The binder covered a surface of the target, a DUF2577 domain-containing protein from Bacillota, that was made mostly of strands and mixed hydrophobic side chains with charged ones. All structures and binding effects described here were computed, not measured.

Target sequence: MLDIIKKASLGAVANTNPVSLAYGLVTVADPLEVELNQRIRLSGAALVLPETVMESSVEFNGTKHTVRRGLMPGDRVLLMRMQGGQSYIVLDRLVEP

Starting minibinder, with 63 residues and two helices: SELERLRRELRRRAKEISREMMRIVEEMEENGQSDEEEERIFRLLEQKAHVLRQLERVIRALA

Here is the predicted structure of the unmutated complex.
């Protein structure tokens, strides 16, 4: 996980794009698709998923114990545009207040 | 048990990290994004990942 973040970390980048944050709606869980608005959908190489938003579970004695559920349709997510401009990292799943 | 207490504390810590990231996002929305704020976000993501790995170990140990 850190290697992906480090590769996308803060290098010398022109600040020609002052808005780097976006709110999205998960429309498809697998393969993941996130809609920013009715005109923009992100999928495939445009999305970077850190370990913190991936499904995690442990299994013992045939029983699955969920540590963290994966993203599901209807989830809202916070995205940050990564340096280089062509992909977004999913920072977190947003929870209702 | 001590493990169950630790599980609850780790879950709480993960939520605290998420709330801290949200505060930084709100600052970015008000003031614009900076390299320093992006660095803080990446450090918090790494911290959360470590907490979640510890949580996985505790859940496995409770088996």
């Amino acid at each position: 996980m850190l290697d992906i973040i480090k590769k996308a970390s803060l290098g010398a980048v022109a600040n020609t794009n002052p808005v780097s944050l976006a709110y999205g709606l998960v429309t498809v869980a697998d393969p993941l698709e996130v809609e920013l608005n009715q005109r923009i959908r992100l999928s495939g190489a445009a999305l970077v998923l850190p370990e913190t938003v991936m499904e995690s579970s442990v299994e013992f004695n045939g029983t699955k114990h969920t540590v963290r559920r994966g993203l599901m349709p209807g989830d809202r997510v916070l995205l940050m545009r990564m340096q280089g401009g062509q992909s977004y990292i999913v920072l977190d799943r947003l929870v209702e207040p | 048990s001590e493990l169950e207490r630790l599980r609850r504390e780790l879950r709480r810590r993960a939520k605290e990290i998420s709330r801290e990231m949200m505060r930084i996002v709100e600052e970015m929305e008000e003031n614009g994004q900076s390299d320093e704020e992006e660095e803080r976000i990446f450090r918090l993501l790494e911290q959360k990942a470590h907490v979640l790995r510890q949580l996985e170990r505790v859940i496995r140990a409770l088996a």

The first helix lay against target Leu21, Tyr23, Leu78 and Asp92. The second ran from target Met80 and Leu91, past Glu51, Thr52 and Arg68, to Val58, Phe60 and Val67. Each variant was made from and compared with the current lead, initially the starting design. Residues below belong to the binder unless assigned to the target.

Against the target, the S18Y, M21N and A63F variant was predicted to perform worse than the starting design. It could not be placed with confidence. Ser18 had hydrogen-bonded to target Asp92, Met21 had grazed target Leu91 and Asp92, and Ala63 had rested on target Phe60. Either new ring may have crowded a site suited to a small side chain.

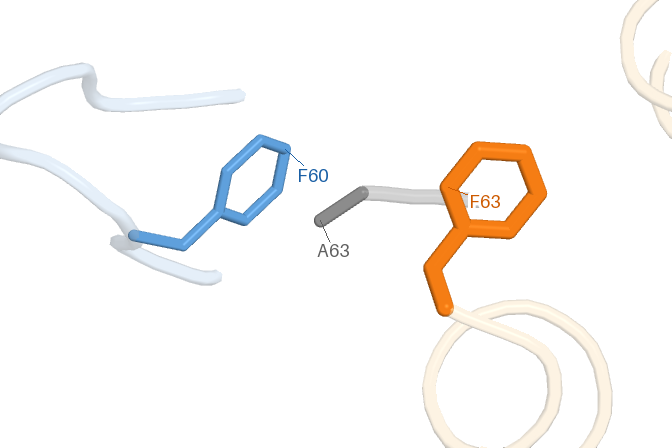
A63F is laid onto the earlier pose near target Phe60, with the old side chain gray, the new one orange and target residues blue. Only one of the repeated predictions is pictured each time, with dashes for its possible hydrogen bonds; the text goes by what most predictions agree on, which may be fewer bonds.

M28I, E37T and L52F left the design a far stronger predicted binder, and it became the current lead. Ile28 kept the contact with target Leu21, while position 37 had no steady partner before or after. Phe52 lay against target Thr52 and Arg68 as leucine had, perhaps covering them more fully with its ring. Elsewhere, Arg11 gained hydrogen bonds to the backbone of target Thr66 and Val67, Met21 settled on target Leu91, and Glu56 lost its bond to target Ser56. No single edit could be credited.

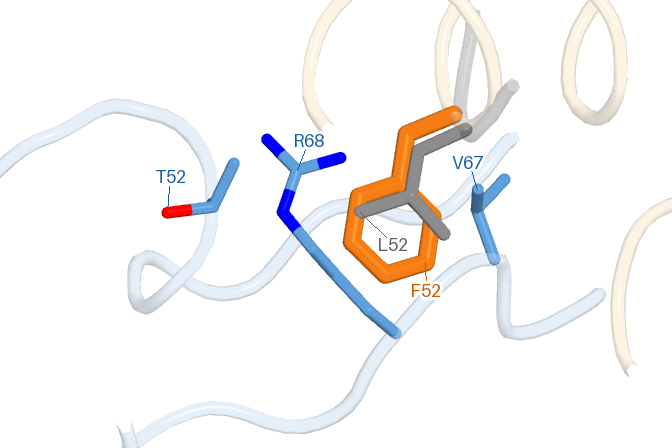
L52F is shown with target Thr52, Val67 and Arg68.

The modelled interface after I41F, L45Y and E56Y was plausibly far less stable, and no reliable pose emerged. On the second helix, Ile41 and Leu45 had shared target Leu91, while Glu56 had lain across target Val58 and Val67. Aromatic rings one turn apart may have been too bulky to fit around that leucine.

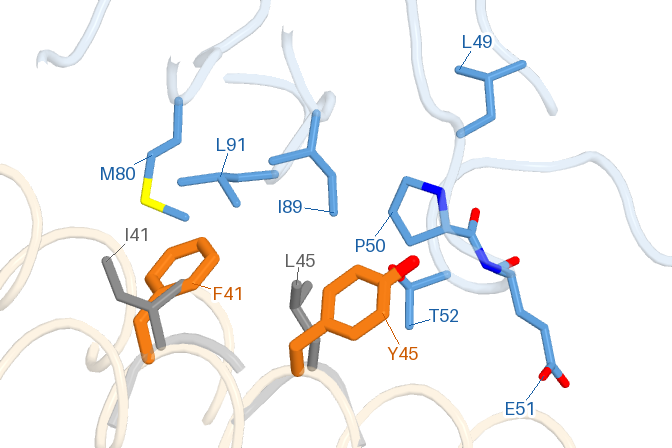
L45Y and I41F are overlaid on the earlier pose near target Thr52, Met80, Ile89 and Leu91.

For V25D, N31I and I41N, the prediction was greatly reduced binding, with no dependable placement. Val25 had contacted target Leu21 and Leu78, and Ile41 target Leu91, whereas Asn31 had no steady contact. Burying a carboxylate and an amide against leucines would probably strip them of water without supplying new hydrogen bonds.

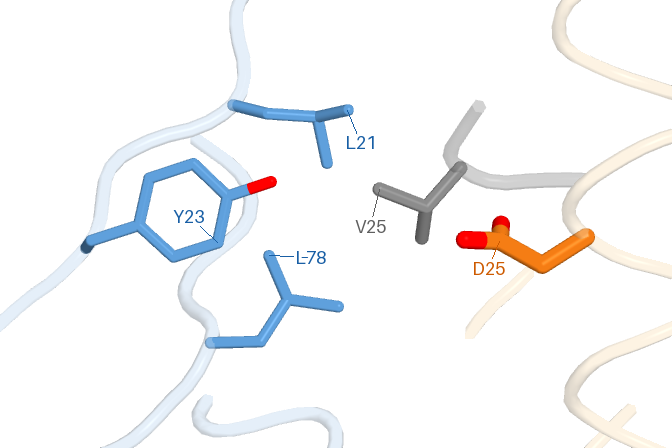
V25D is overlaid on the earlier pose among target Leu21, Tyr23 and Leu78.

The V25A and F52Q variant was predicted to perform on par with the current lead and was not carried forward. Ala25 still reached target Leu78 but no longer Leu21. Gln52 preserved the packing against target Thr52 and Arg68 and added a hydrogen bond to the latter. Arg11 lost its backbone bonds, while Gln33 bonded to the backbone of target Val19 and Glu56 to target Ser56, so gains and losses may have cancelled.

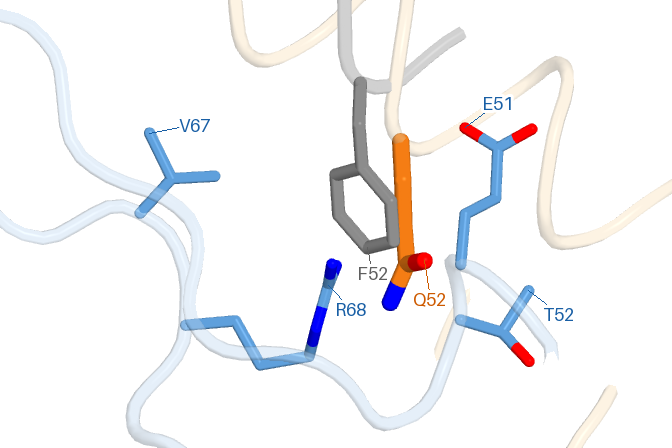
F52Q is shown with target Glu51, Thr52, Val67 and Arg68.

R11E left the design a weaker predicted binder. Arg11, on the first helix, had hydrogen-bonded to the backbone of target Thr66 and Val67, whereas Glu11 found no lasting contact. Arginine can donate hydrogen bonds to backbone carbonyls, and the shorter, negatively charged glutamate cannot, which probably contributed to the decline.

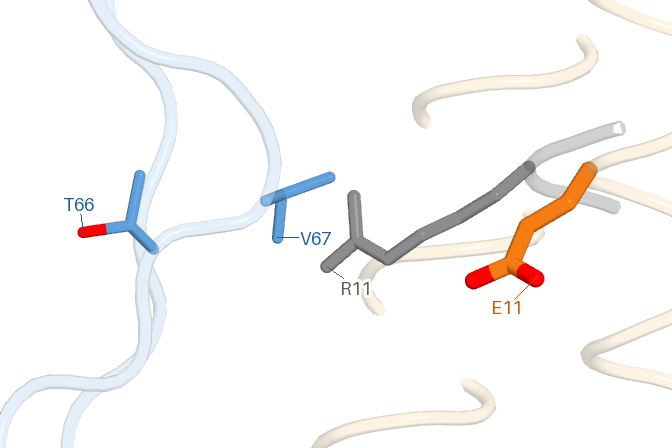
R11E is shown with target Thr66 and Val67.

After V25W and L45S, the computed interface was plausibly much less stable, and the binder's position was uncertain. Tryptophan may have overfilled the space valine had occupied against target Leu21 and Leu78, while serine offered little to replace leucine against target Leu91. The two effects could not be separated.

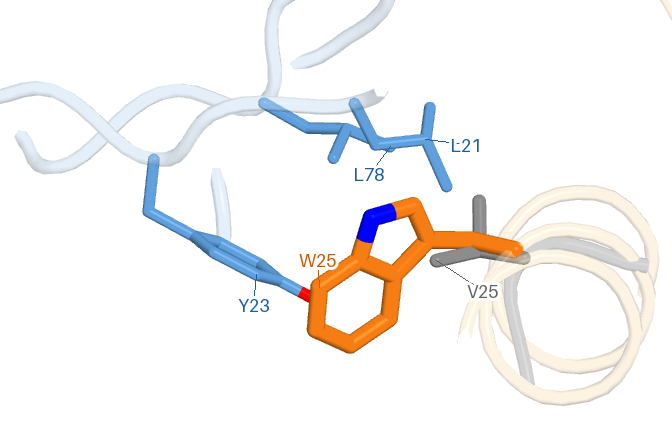
V25W is overlaid on the earlier pose among target Leu21, Tyr23 and Leu78.

R11Y, V25L and F52M were predicted to reduce binding sharply, and gave no trustworthy pose. The edits removed the arginine that bonded to the target backbone, enlarged the side chain facing target Leu21 and Leu78, and exchanged the ring on target Thr52 and Arg68 for a flexible chain. Any of these could have contributed.

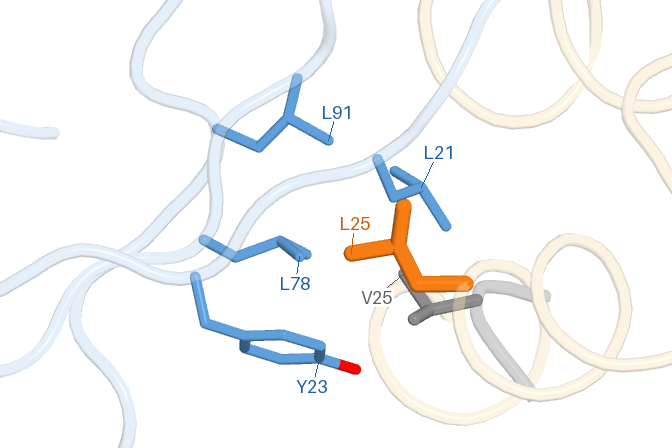
V25L is overlaid on the earlier pose near target Leu21, Tyr23, Leu78 and Leu91.

Against the target, the M22I, E29Q and I59E variant was predicted to perform far worse than the current lead. Ile22 retained the contact with target Leu94, but Gln29 touched target Tyr23 without the former hydrogen bond. Ile59 had spanned target Val58, His65 and Val67, of which Glu59 kept only Val58, and the Arg11 backbone bonds also disappeared. A carboxylate seemed poorly suited to this largely nonpolar spot.

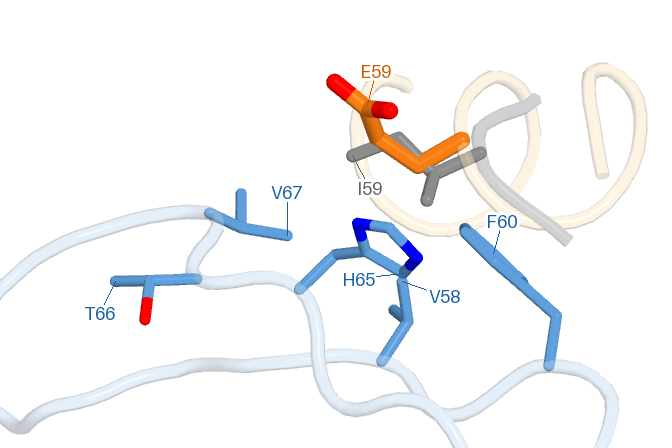
I59E is shown with target Val58, Phe60, His65, Thr66 and Val67.

E56K made the design a stronger predicted binder and entered the current lead. Lys56 lay across target Val58 and Val67 just as glutamate had, and Met21 lost its packing against target Leu91, so the contacts did not explain the gain. Lysine's longer hydrocarbon stem may have suited the valines while letting its charge reach solvent.

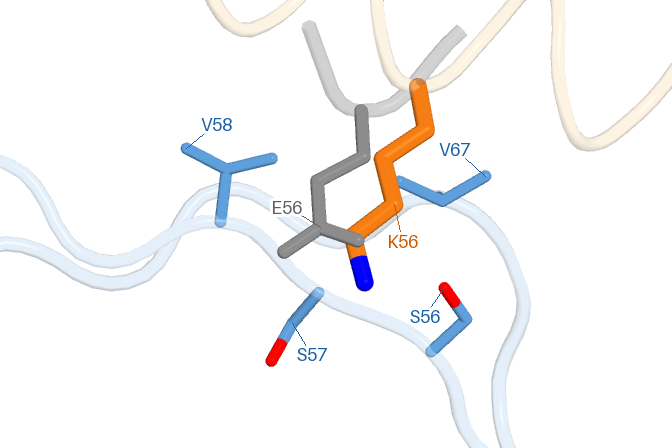
E56K is shown with target Ser56, Ser57, Val58 and Val67.

The modelled interface after L45K was plausibly far less stable. Leu45 had only brushed target Thr52, Ile89 and Leu91 in this lead. Lys45 packed against target Leu91 and hydrogen-bonded to its backbone and to target Thr52, but the binder shifted, breaking the bonds from Ser18 to target Asp92 and from Glu29 to target Tyr23. The new bonds apparently did not repay the cost of accommodating a charge within the interface.

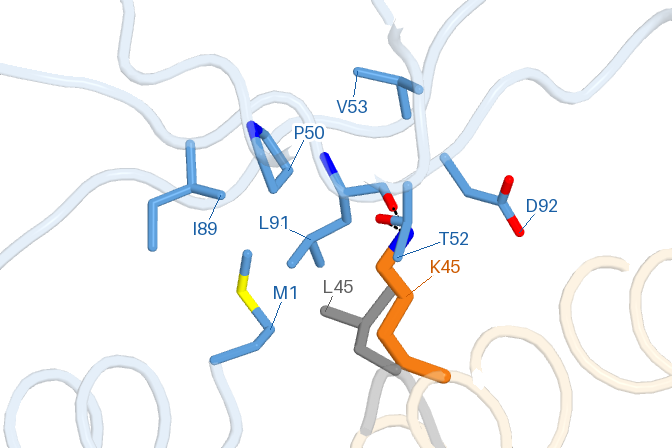
L45K is shown with target Pro50, Thr52, Ile89, Leu91 and Asp92.

For F52M and R53A, the prediction was a large loss of binding, without a well-defined pose. Alanine could not maintain the salt bridge from Arg53 to target Glu51, and methionine lacked the flat face that Phe52 had presented to target Thr52 and Arg68. Together they may have loosened the middle of the second helix from the target.

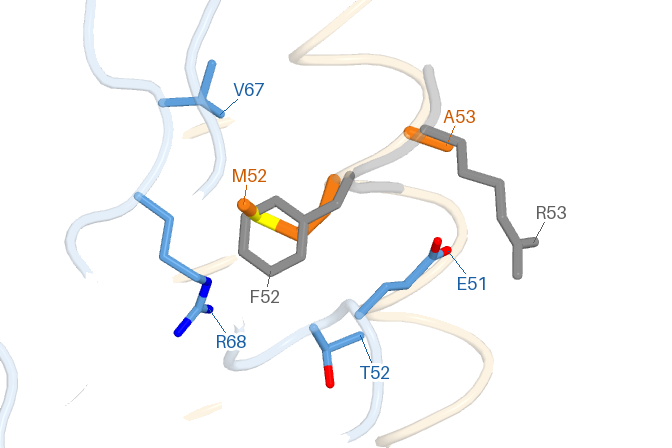
F52M and R53A are shown with target Glu51, Thr52, Val67 and Arg68.

The Q33R and A63S variant was predicted to outperform the current lead and replaced it. In the loop between the helices, Gln33 had touched target Val19, whereas Arg33 lay against target Met80, possibly helped by its longer stem. Ser63 kept the terminal contact with target Phe60, and Met21 regained target Leu91. Either edit could have supplied the benefit.

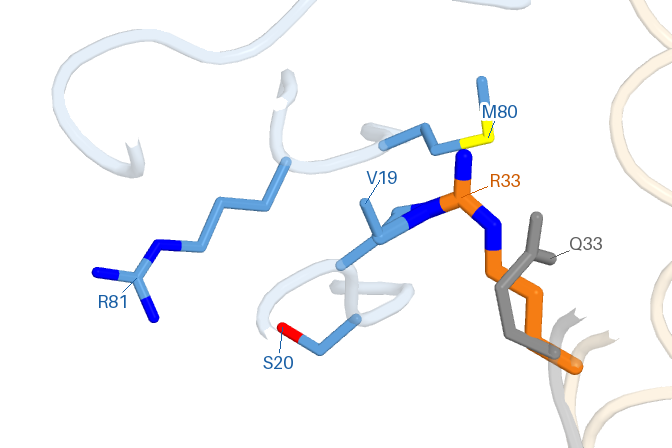
Q33R is shown with target Val19, Ser20, Met80 and Arg81.

R33Q, D35R and I59V left a weaker predicted binder. Gln33 still met target Met80, Arg35 skimmed target Gln83 where aspartate had no steady partner, and Val59 stayed on target Val58 and Val67. However, Arg11 lost its bond to target Thr66, and Leu45 its packing against target Leu91. The shorter side chains may have fitted less snugly, although contacts at the edited sites offered little explanation.

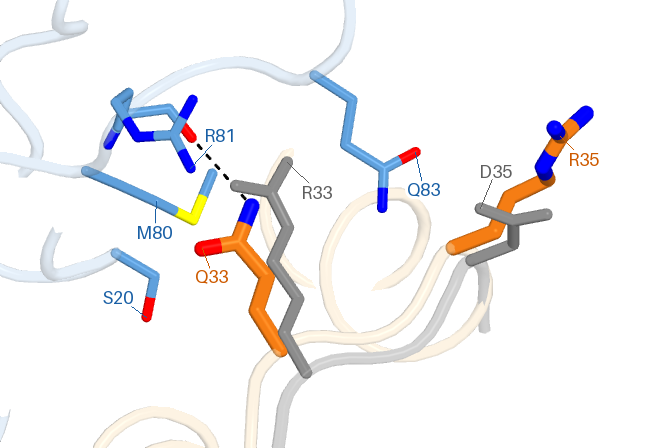
R33Q and D35R are shown near target Ser20, Met80, Arg81 and Gln83, with the old binder laid onto the new pose.

With M22L, D35R and L45K, the computed interface was plausibly much less stable. Position 22 remained in marginal contact around target Leu94, and position 35 remained unengaged. Lys45 again added bonds to target Thr52 and the Leu91 backbone, and again the binder moved, separating Ser18 from target Asp92 and Val25 from target Leu21. The resemblance to L45K alone suggested that lysine was the main cause.

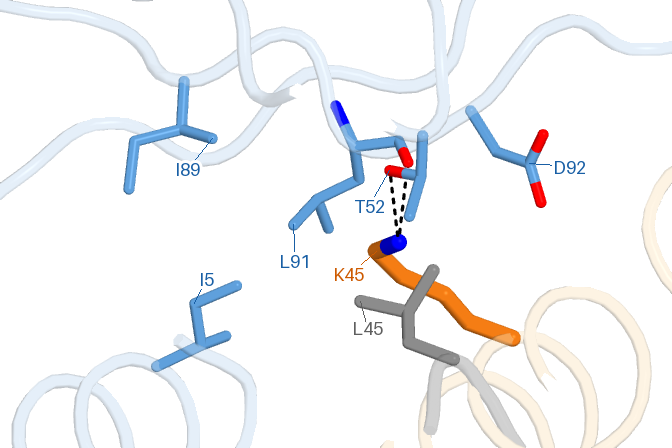
L45K is shown with target Ile5, Thr52, Ile89, Leu91 and Asp92.

M21D, F42L and R53H were predicted to weaken binding greatly, and the complex could not be modelled reliably. Asp21 put a negative charge where methionine had covered target Leu91, next to target Asp92. Leu42 offered less surface than the ring that had met target Met80 and Met82, and histidine, short and mostly neutral, was unlikely to sustain the salt bridge to target Glu51.

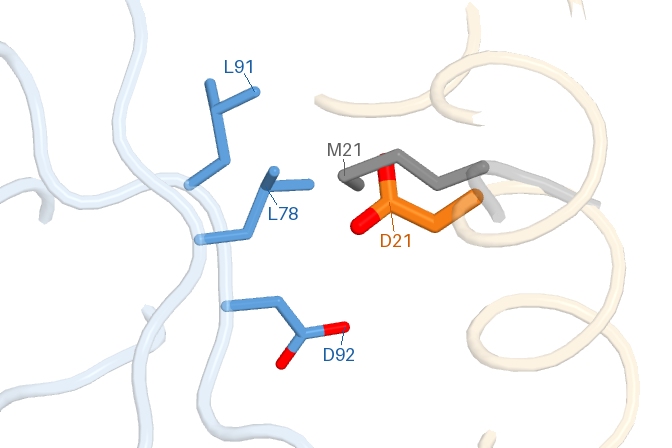
M21D is overlaid on the earlier pose near target Leu78, Leu91 and Asp92.

Made alone on the lead that now carried Arg33 and Ser63, the L45K variant was predicted to perform far worse. Leu45 had rested on target Leu91, and this time lysine yielded no credible pose. This strengthened the inference that the site favored an uncharged, hydrophobic side chain.

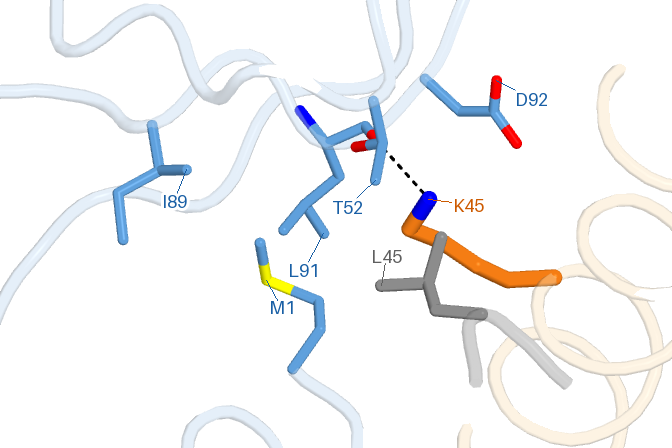
L45K is shown with target Met1, Thr52, Ile89, Leu91 and Asp92.

I28V, K48T and F52E left the design a far weaker predicted binder, with its placement unresolved. Val28 trimmed the side chain facing target Leu21, and Thr48 gave up the lysine that had touched target Thr52 and formed a salt bridge with target Asp92. Glu52 might have paired with target Arg68, but it sacrificed the ring and may have been repelled by target Glu51.

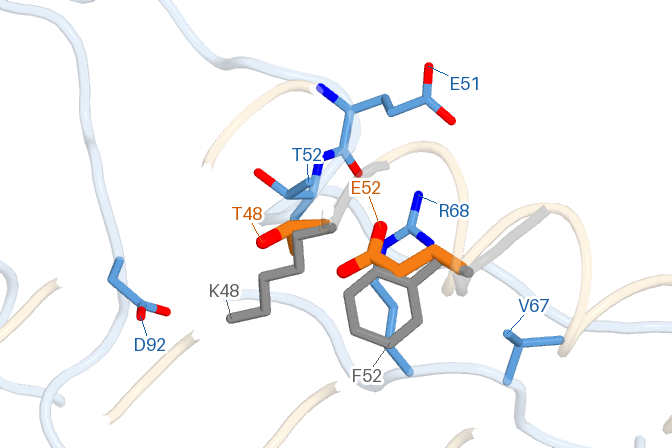
F52E and K48T are overlaid on the earlier pose near target Glu51, Thr52, Arg68 and Asp92.

The modelled interface after V25L, R33Q and H50A was plausibly far less stable. Leu25 kept target Leu78 but traded Leu21 for Tyr23, Gln33 slipped off target Met80, and position 50 had no steady contact in either form. Met21, Ile28 and Ile41 also lost their packing against target Leu91, Leu21 and Met80, respectively. The larger leucine may have wedged these neighbors away, though its effect was not isolated.

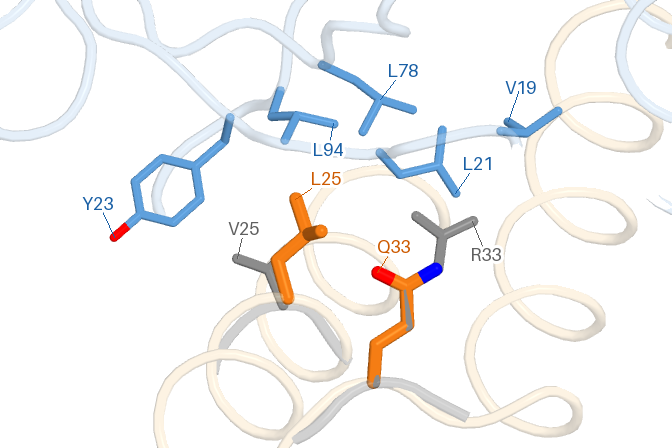
V25L and R33Q are shown near target Val19, Leu21, Tyr23 and Leu78, with the old binder laid onto the new pose.

The best design overall carried M28I, Q33R, E37T, L52F, E56K and A63S. It was predicted to bind far better than the starting design, and its interface was modelled with confidence.

Final sequence: SELERLRRELRRRAKEISREMMRIVEEIEENGRSDETEERIFRLLEQKAHVFRQLKRVIRALS

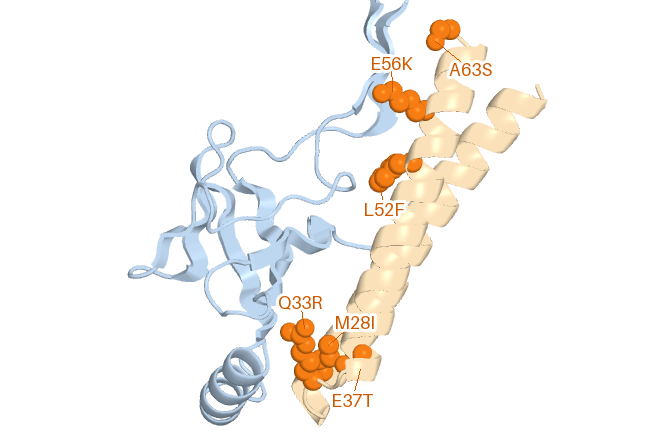
The final complex is shown with the target pale blue, the binder pale orange and side chains that differ from the start as orange spheres.

The predictions favored a hydrophobic center over target Leu21, Leu78, Met80, Met82 and Leu91, supplied by Met21, a compact residue at 25, Ile28, Ile41, Phe42 and Leu45. Farther along, they favored Phe52 against target Thr52 and Arg68, with glutamine apparently tolerated, and Leu55, Lys56 and Ile59 over the patch formed by target Val58 and Val67. Around these, the preferred design placed Arg33 on target Met80 and paired Arg11 with the target backbone, Ser18 and Lys48 with target Asp92, Glu29 with target Tyr23, and Arg53 with target Glu51.

Single edits gave the firmest predicted preferences: arginine over glutamate at 11, leucine over lysine at 45, and lysine over glutamate at 56. Combined edits argued more tentatively against extra bulk at 25, 41 and 45, acidic side chains at 21, 25, 52 and 59, and the loss of either salt bridge. New hydrogen bonds were not favored when they came with a shift of the binder away from its established contacts.